Designing an antibody Fv against a Hint domain protein

Our target is a Hedgehog/Intein (Hint) domain-containing protein from Hyphomicrobiales: MAQFDPFASYAVSSMAVGQRHFEIVPSDTEDMAIRPRAIFCAEDGTAIIRDEGGIDLPYPMTAGMTLAFRGVRVLATGTTGTFYGLW

We start from this antibody Fv, with each chain numbered sequentially: VH: EVQLVESGGGLVQPGGSLRLSCAASGFTFKNHWMNWVRQAPGKGLEWVGEIRLRSTRYTTHYAESVKGRFTISRDDSKNSLYLQMNSLKTEDTAVYYCARVVYSKLLSKLRGDDGNPWGQGTTVTVSS VL: DIVMTQTPLSLSVTPGQPASISCKSSQSLLIPLGMIGLNWVLQKPGQSPQRLIYEVTDRDSGVPDRFSGSGSGTDFTLKISRVEAEDVGVYYCMQSKDGLTFGQGTKLEIK

Co-folded model of the target and the binder:
């Protein structure tokens, strides 16, 4: 028996809550295969996040925090902790 | 105080195996890429390899001279770095150091680390 | 592979005089956040290596201010304004962009 989703026929906007997730594997050379709507911190650390303009910034985060930011890449150099992309 | 203490060196015959350990203290070990570096008698410093963080599935990279023979691993719960050396050759004779890299003051402050990134070394001698 | 080339390979200096060591990389050492992966390491006789300078110019804790680093792109320099007897040893430049690669070393001696 499949779960009922009353929103299945609606397009997903950039402001929609996340419906899917993945563990982010930081990389200095590759953008995330899926551009998330948000980045969730699973283990304390700092995420080095590249935006669509190619700007890299450090985001200190604690476990349980969610950053509502559609980052393009999470870099390996400088990133500590564990993060999920929500989309 | 940041400390890195290597152990497990010794005399081994060519073709033999040896496992080195590096005990870390005084910093958050799980947040640092770790490296092995060696120095043959009377020679300069030579990189052996690196191991990254759990978030990158502990990805490792090796110098060509040791690929396929050496394996780097870590146990973040024990603050320990390891080097498994197999099929040893006489040219592997060296002092082996574990090392961490600090890139900038900003990253150093974010990780709360300070001090010398090198251990004191453990000697491996490969001879018949 | 990034190749690091040091000059000179040997220096003999009168105490109190300056010294200068050059290091060239085969490619740019620029890494994320605008950082530059160039370091200077000293190995004193009979001792393990110790870091002197990271990110081109930043002295490690406890390193005297007579040591200074400079450079950009692929060309880097370590200067010692007044050499002291305790400064003897082998100086290495080291890149940390892709693995770790060392220069050949510069042996500093007192005349």
């Amino acid at each position: 028996m499949a779960q009922f989703d009353p929103f299945a026929s609606y397009a997903v906007s950039s402001m929609a809550v996340g419906q899917r997730h993945f563990e982010i594997v930081p990389s200095d050379t590759e953008d995330m295969a899926i551009r998330p709507r948000a980045i969730f911190c699973a283990e304390d650390g700092t995420a080095i996040i590249r935006d669509e303009g190619g700007i890299d910034l450090p985001y200190p985060m604690t476990a349980g925090m969610t950053l509502a930011f559609r980052g393009v890449r999470v870099l390996a150099t400088g990133t500590t902790g564990t993060f999920y992309g929500l989309w | 105080e940041v400390q890195l203490v290597e152990s497990g060196g010794g005399l081994v015959q060519p073709g033999g195996s040896l496992r080195l350990s590096c005990a870390a203290s005084g910093f958050t070990f799980k947040n640092h890429w770790m490296n092995w570096v060696r120095q043959a008698p009377g020679k300069g410093l030579e990189w052996v390899g690196e191991i990254r963080l759990r978030s990158t599935r502990y990805t490792t990279h090796y110098a060509e001279s040791v690929k396929g023979r050496f394996t780097i691993s870590r146990d973040d719960s024990k603050n320990s770095l390891y080097l498994q050396m197999n099929s040893l050759k006489t040219e592997d004779t060296a002092v082996y150091y574990c090392a961490r890299v600090v890139y900038s003051k900003l990253l150093s402050k974010l990780r709360g680390d300070d001090g010398n990134p090198w251990g004191q070394g453990t000697t491996v001698t490969v001879s018949s | 592979d990034i190749v690091m080339t040091q000059t000179p390979l040997s220096l003999s200096v009168t105490p109190g005089q300056p010294a200068s060591i050059s290091c060239k990389s085969s490619q740019s050492l620029l890494i994320p956040l605008g950082m530059i992966g160039l370091n200077w390491v000293l190995q004193k006789p009979g001792q393990s290596p110790q870091r002197l300078i990271y990110e081109v110019t930043d002295r490690d804790s406890g390193v005297p201010d007579r040591f200074s680093g400079s450079g950009s792109g692929t060309d880097f320099t370590l200067k010692i304004s007044r050499v002291e007897a305790e400064d003897v040893g082998v100086y290495y430049c080291m890149q940390s962009k892709d693995g770790l690669t060392f220069g050949q070393g510069t042996k500093l001696e007192i005349k």

All the structures and binding effects here are computed rather than measured, so they may be mistaken.

Design 1. We begin with heavy Trp33Thr, Ser55Trp and Leu110Tyr, which together are predicted to weaken binding greatly. In the starting design, heavy Trp33 rests on target Ala76 and Thr77, heavy Ser55 meets target Pro26, and heavy Leu110 only grazes the surface. The variant cannot be placed reliably, so we cannot tell whether losing one ring or adding others does the damage.

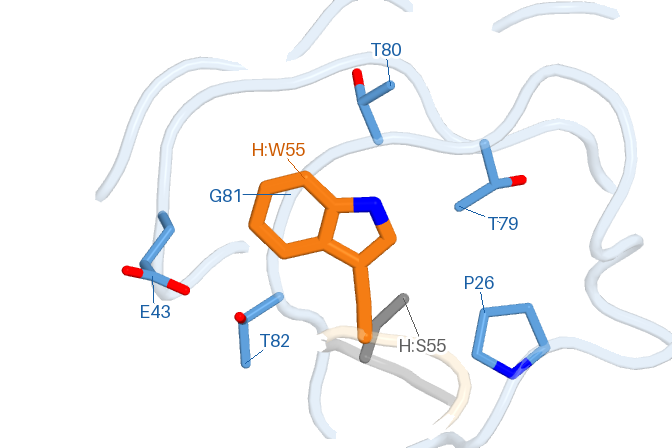
Heavy Ser55Trp near target Pro26, Thr80 and Gly81, with the old side chain gray, the new one orange and target residues blue. Only one of the repeated predictions is pictured each time, with dashes for its possible hydrogen bonds; a bond that most other predictions lack is treated as absent in the text.

Design 2. Light Leu33Arg, on its own, is predicted to weaken binding sharply. The leucine lies against target Ile48, Asp56 and Leu57, and with arginine no convincing complex emerges. Despite the nearby aspartate, this largely hydrophobic patch probably suits a long, charged side chain poorly.

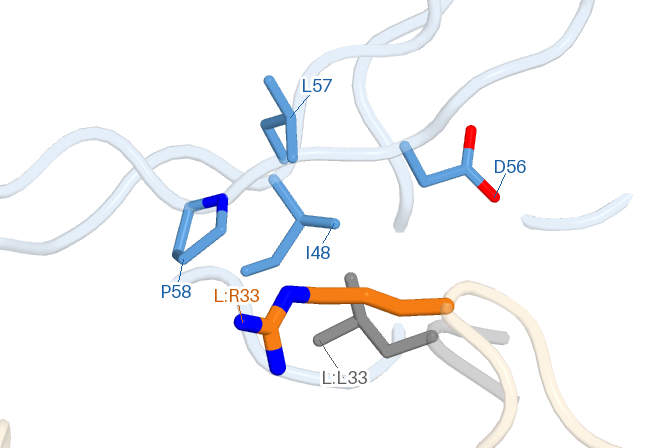
Light Leu33Arg beside target Ile48, Asp56, Leu57 and Pro58.

Design 3. Heavy Trp33Tyr and Arg54His, with light Pro32His, leave predicted binding about the same. Heavy Tyr33 hydrogen bonds to the backbone of target Ala76, and light His32 to that of target Thr77. Heavy His54, however, gives up the arginine's salt bridges to target Glu23 and Glu43 and its hydrogen bond to target Thr82. Gains and losses may cancel, and the starting design remains the current lead.

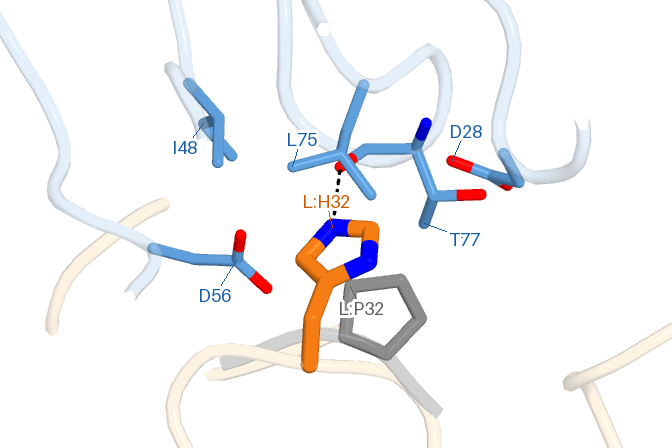
Light Pro32His among target Ile48, Leu75 and Thr77.

Design 4. Now we combine heavy Trp33Tyr and Leu107Asn with light Leu33Arg, and predicted binding is much weaker. The original residues touch target Ala76, Thr77, Gly78 and the Ile48 patch, but the new arrangement is too uncertain to read. The arginine is the likeliest cause, since it has a similar effect alone.

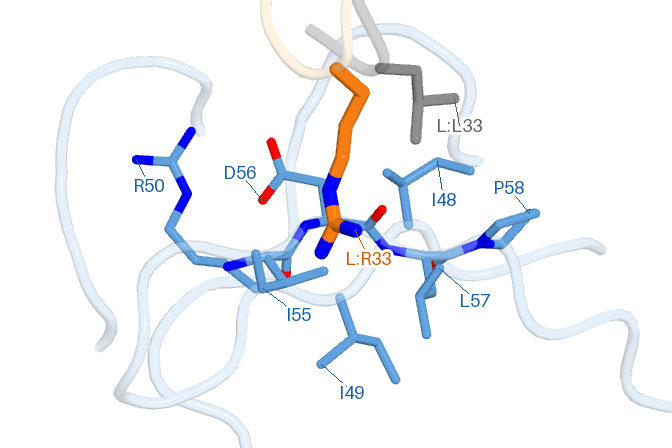
Light Leu33Arg, laid onto the earlier design's pose, near target Ile48, Asp56 and Leu57.

Design 5. With heavy Arg54Lys and Arg57Lys, predicted binding is essentially unchanged. Heavy Lys54 keeps the salt bridge to target Glu43 but loses the links to Glu23 and Thr82, while heavy Lys57 picks up target Glu23. These acidic residues seem to accept positive charge in more than one arrangement. Neither substitution is kept.

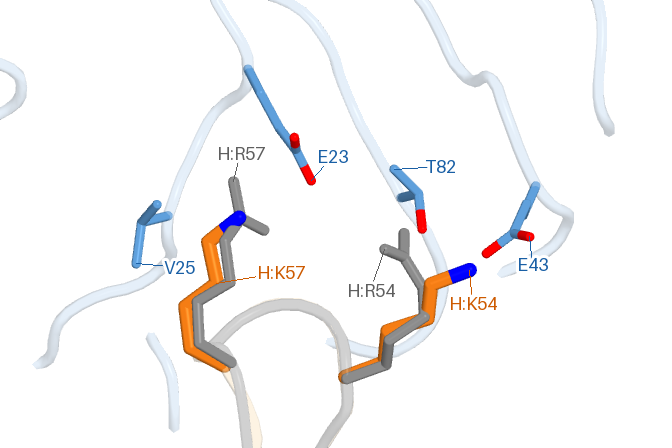
Heavy Arg54Lys and Arg57Lys with target Glu23, Val25, Glu43 and Thr82.

Design 6. Heavy Thr56Gln is predicted to strengthen binding. Threonine simply leans on target Pro26, whereas glutamine keeps that contact, reaches target Ala76 and hydrogen bonds to its backbone. The longer side chain plausibly brings its amide to a partner that threonine cannot reach. Elsewhere, heavy Ser55 gains a hydrogen bond to the backbone of target Gly81, heavy Arg57 meets target Val25, and heavy Leu110 meets target Pro60, although light Pro32 leaves target Thr77. This design becomes the current lead.

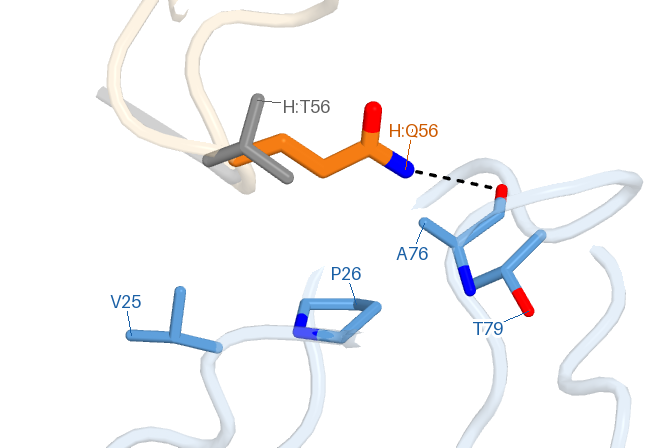
Heavy Thr56Gln beside target Val25, Pro26, Ala76 and Thr79.

Design 7. Heavy Tyr103Phe and Arg111Asn are together predicted to strengthen binding. The phenylalanine sits on target Thr77 as the tyrosine did, so the hydroxyl looks dispensable. The asparagine turns a packing contact with target Thr80 into a hydrogen bond, and light Pro32 regains target Thr77. A compact amide may suit Thr80 better, but neither substitution is tested alone. We carry both forward.

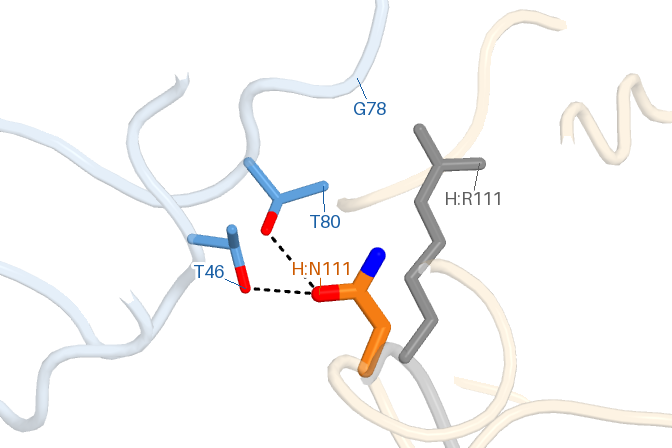
Heavy Arg111Asn near target Thr46, Gly78 and Thr80.

Design 8. Next come heavy Arg54Tyr and Ser55Leu, a pair predicted to weaken binding. The tyrosine loses the salt bridge to target Glu23 and the hydrogen bond to target Thr82. The leucine exchanges the backbone bond at target Gly81 for contact with target Pro26 and Phe83. Extra hydrophobic contact apparently fails to repay the polar losses.

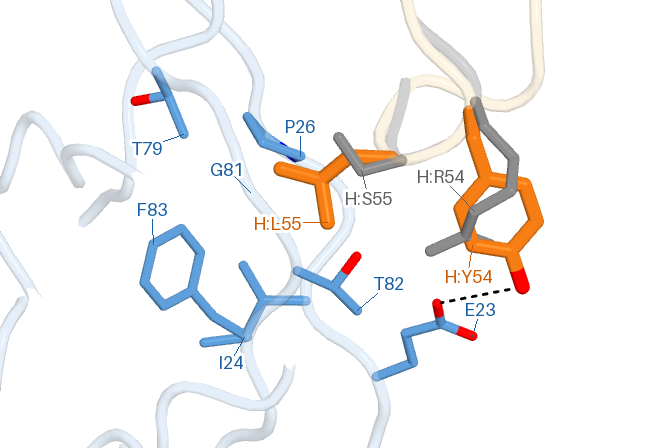
Heavy Ser55Leu and Arg54Tyr with target Glu23, Pro26, Gly81, Thr82 and Phe83.

Design 9. Heavy Leu53Ser and Asn111Ser, plus light Pro32Asn, are predicted to weaken binding. Both heavy positions lose hold of target Thr80, presumably because serine is too short. Heavy Arg54 also lets go of target Glu23 and Thr82, with heavy Arg57 taking over the glutamate. Light Asn32 gains a hydrogen bond to the backbone of target Thr77, but that seems insufficient.

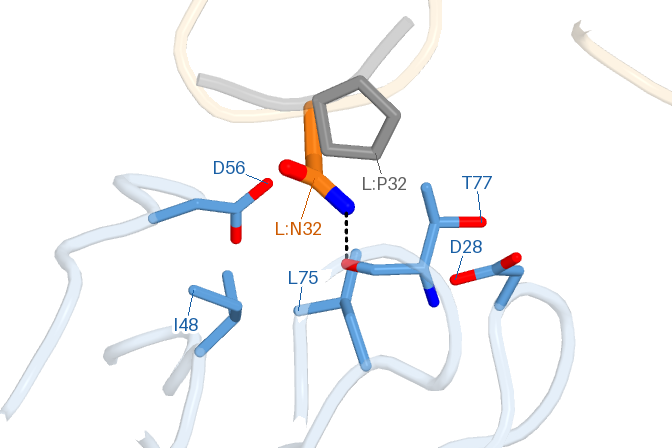
Light Pro32Asn among target Asp56, Leu75 and Thr77.

Design 10. Take heavy Trp33Val with light Leu33Val and Met35Thr, and predicted binding weakens dramatically. Heavy Val33 no longer reaches target Ala76 or Thr77. Light Val33 retains target Ile48 and Asp56 but loses Leu57 and Pro58, and light Thr35 gives up a faint touch on target Thr77. The smaller side chains probably leave both patches poorly covered.

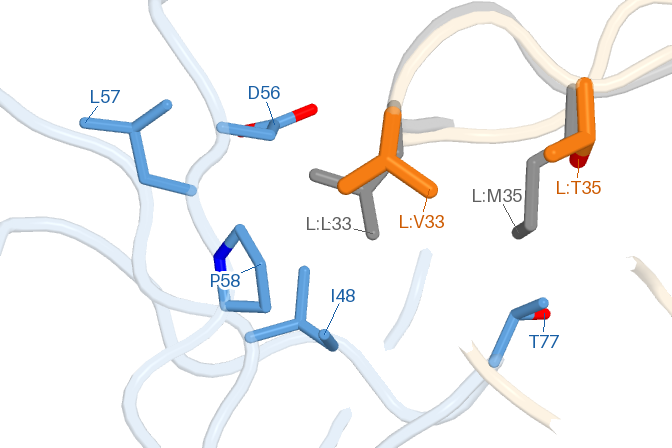
Light Leu33Val and Met35Thr with target Ile48, Asp56, Leu57, Pro58 and Thr77.

Design 11. Heavy Leu110Phe makes little difference to predicted binding. Leucine contacts target Pro60, and the ring extends that to target Pro58. Aromatic rings often sit well on prolines, but the added contact brings no evident benefit here, so leucine stays.

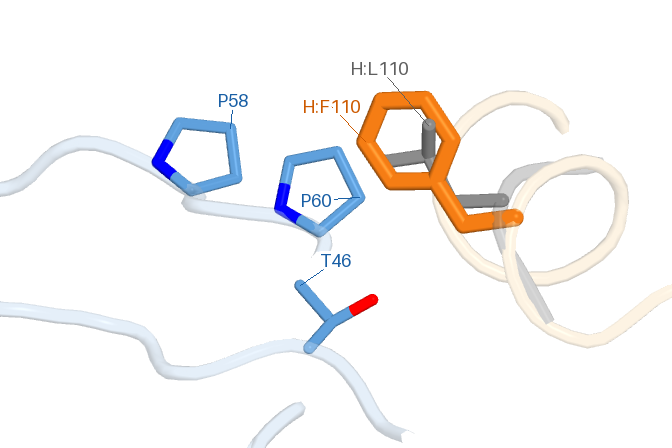
Heavy Leu110Phe beside target Thr46, Pro58 and Pro60.

Design 12. Heavy Phe103Thr leaves predicted binding roughly where it is. The ring's contact with target Thr77 disappears, while heavy Leu110 picks up target Pro58. Either the ring contributes little or that shift compensates. The current lead keeps its phenylalanine.

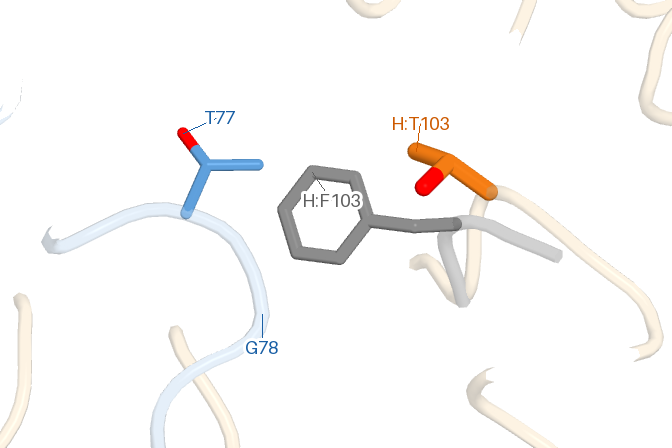
Heavy Phe103Thr next to target Thr77 and Gly78.

Design 13. The combination of heavy Asn31Gln, Trp33Ala and Gln56Gly is predicted to weaken binding severely. In the current lead, heavy Asn31 touches target Thr80, while heavy Trp33 and Gln56 converge on target Ala76. The variant has no trustworthy placement, so we can only infer that stripping away both side chains around that alanine is costly.

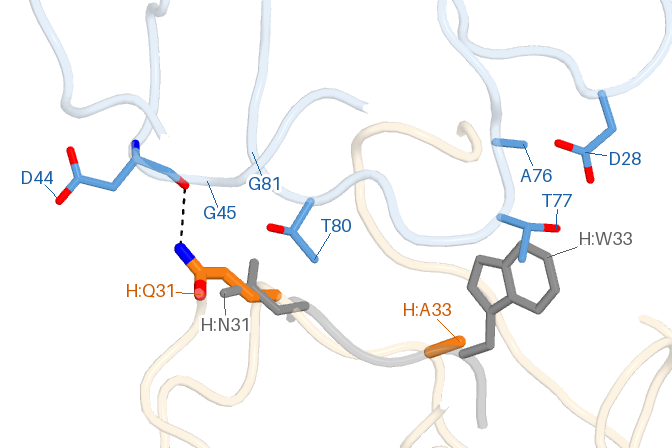
Heavy Asn31Gln and Trp33Ala near target Ala76, Thr77 and Thr80.

Design 14. Heavy Leu53Ile, Gln56Thr and Asn111Gln are predicted to weaken binding. Heavy Thr56 still touches target Pro26 and Ala76, but without the backbone hydrogen bond. At target Thr80, heavy Gln111 makes contact without hydrogen bonding, and heavy Ile53 only brushes past. Even conservative changes can upset reach and geometry, though we cannot apportion the loss among these.

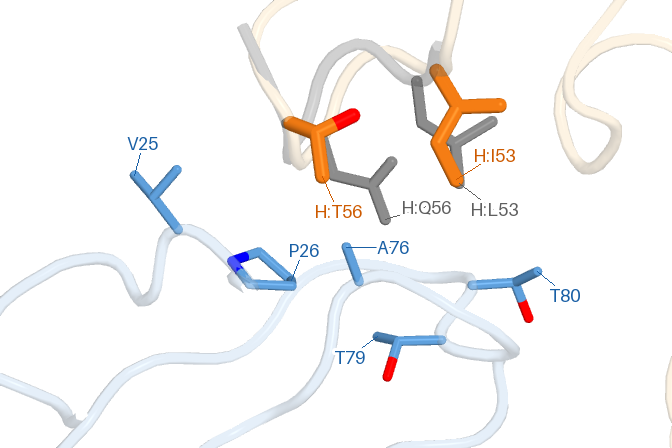
Heavy Gln56Thr and Leu53Ile with target Pro26, Ala76, Thr79 and Thr80.

Design 15. With heavy Ser55Ile and Phe103Tyr and light Ile31Phe, binding is predicted to weaken. Both new rings contact target Thr77, but light Pro32 loses it. Heavy Ile55 trades the backbone bond at target Gly81 for contact with target Pro26 and Thr82, and heavy Gln56 comes off that proline. The added bulk may be displacing useful neighbors.

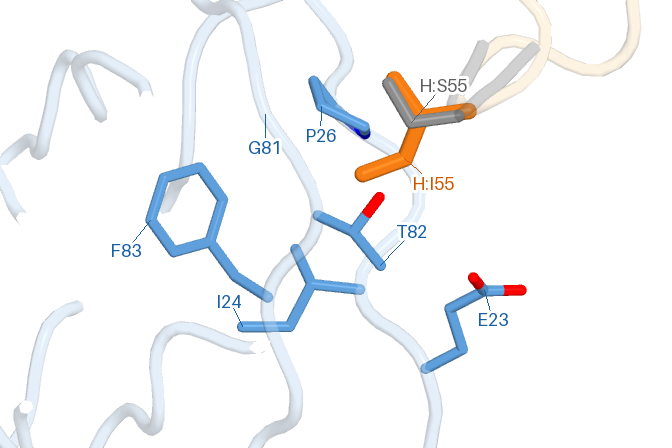
Heavy Ser55Ile among target Pro26, Gly81 and Thr82.

Design 16. A single substitution, heavy Gln56Arg, is predicted to weaken binding. Arginine hydrogen bonds to the backbone of target Pro26, but abandons the glutamine's packing and its bond to target Ala76. Next door, heavy Arg57 swaps target Val25 for a salt bridge with Glu23. Alongside design 6, this suggests that glutamine's particular fit at the alanine matters more than simply having a hydrogen bond.

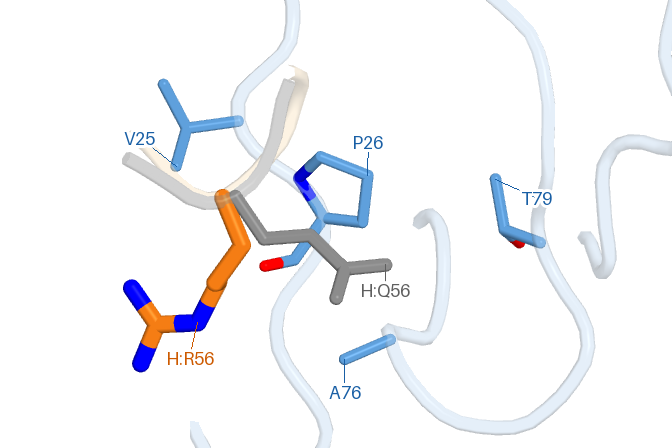
Heavy Gln56Arg beside target Val25, Pro26, Ala76 and Thr79.

Design 17. Heavy Ser55Ala and Lys109Leu, with light Asp98Glu, are predicted to strengthen binding. The alanine loses the hydrogen bond to target Gly81 and only skims that residue and target Glu23 through Pro26. The other two positions have no stable contact with the target before or after. The contacts do not explain this gain, and all three substitutions enter the current lead together.

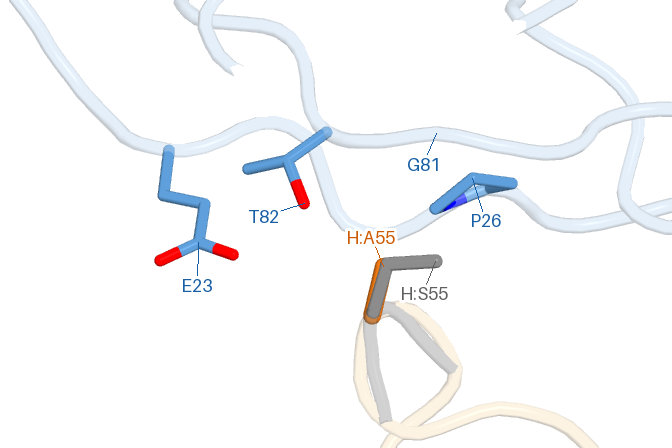
Heavy Ser55Ala near target Glu23, Pro26, Gly81 and Thr82.

Design 18. Heavy Trp33Leu, Arg52Thr and Phe103Asn are predicted to weaken binding greatly. The old rings cover target Ala76 and Thr77, and the arginine grazes target Asp28 and Ala76; none of the replacements holds a contact. Heavy Gln56 also loses its bond to target Ala76. Since design 12 tolerates removing the phenylalanine, suspicion falls on losing the tryptophan, though the other substitutions may contribute.

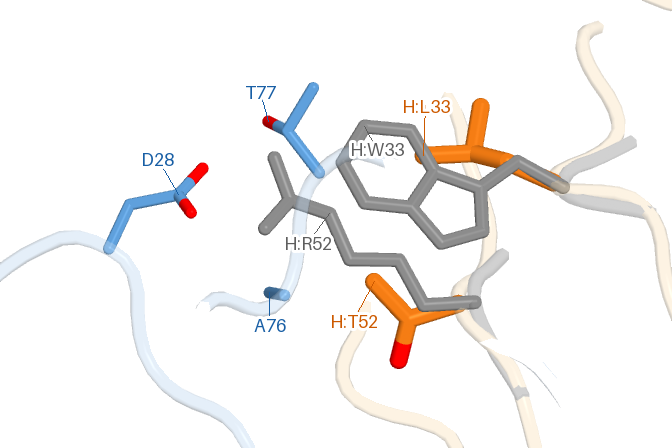
Heavy Trp33Leu and Arg52Thr with target Asp28, Ala76 and Thr77.

The best overall is therefore design 17, carrying heavy Ser55Ala, Thr56Gln, Tyr103Phe, Lys109Leu and Arg111Asn, and light Asp98Glu. It is predicted to bind much more strongly than the starting design, with moderate confidence in the modelled interface.

Here is its sequence: VH: EVQLVESGGGLVQPGGSLRLSCAASGFTFKNHWMNWVRQAPGKGLEWVGEIRLRAQRYTTHYAESVKGRFTISRDDSKNSLYLQMNSLKTEDTAVYYCARVVFSKLLSLLNGDDGNPWGQGTTVTVSS VL: DIVMTQTPLSLSVTPGQPASISCKSSQSLLIPLGMIGLNWVLQKPGQSPQRLIYEVTDRDSGVPDRFSGSGSGTDFTLKISRVEAEDVGVYYCMQSKEGLTFGQGTKLEIK

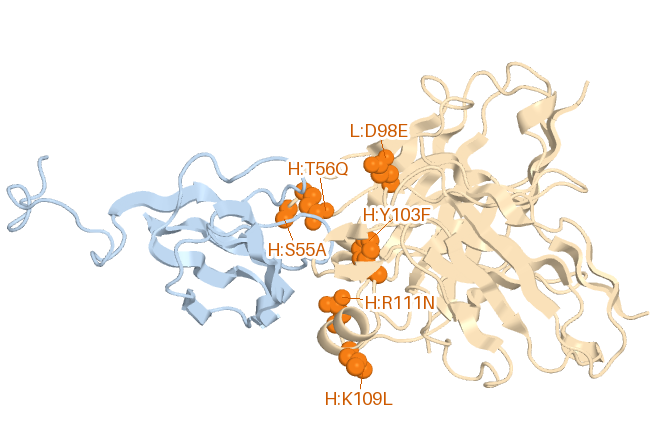
The whole final complex, with the target pale blue, the binder pale orange and side chains that differ from the start as orange spheres.

So what does this target want? The predictions favor close coverage of the target stretch from Leu75 to Thr80. The clearest gain comes from glutamine at heavy 56, which in the final model rests on target Pro26 and Ala76 and hydrogen bonds to the backbones of target Ala76 and Thr79. They also favor an aromatic ring at heavy 33, over target Ala76 and Thr77. Every design without one fares far worse, although always alongside other substitutions. Light Pro32 completes this patch at target Leu75 and Thr77.

Around target Thr80, the favored set is heavy Asn31, Leu53 and Asn111, although the evidence comes from combinations and the Asn111 hydrogen bond is not among the final model's contacts. Beyond that stretch, the predictions favor hydrophobic leucine at light 33, against target Ile48 and Asp56 through Pro58, and are consistent with a positive charge at heavy 54 or 57 near target Glu23. Heavy 103 and 110 look more forgiving.

They argue against arginine at light 33 or heavy 56, and against shrinking several contacting side chains at once. They also lean toward keeping heavy 55 small, since every design with a bulky residue there is predicted to bind more weakly, even when that residue makes new contacts.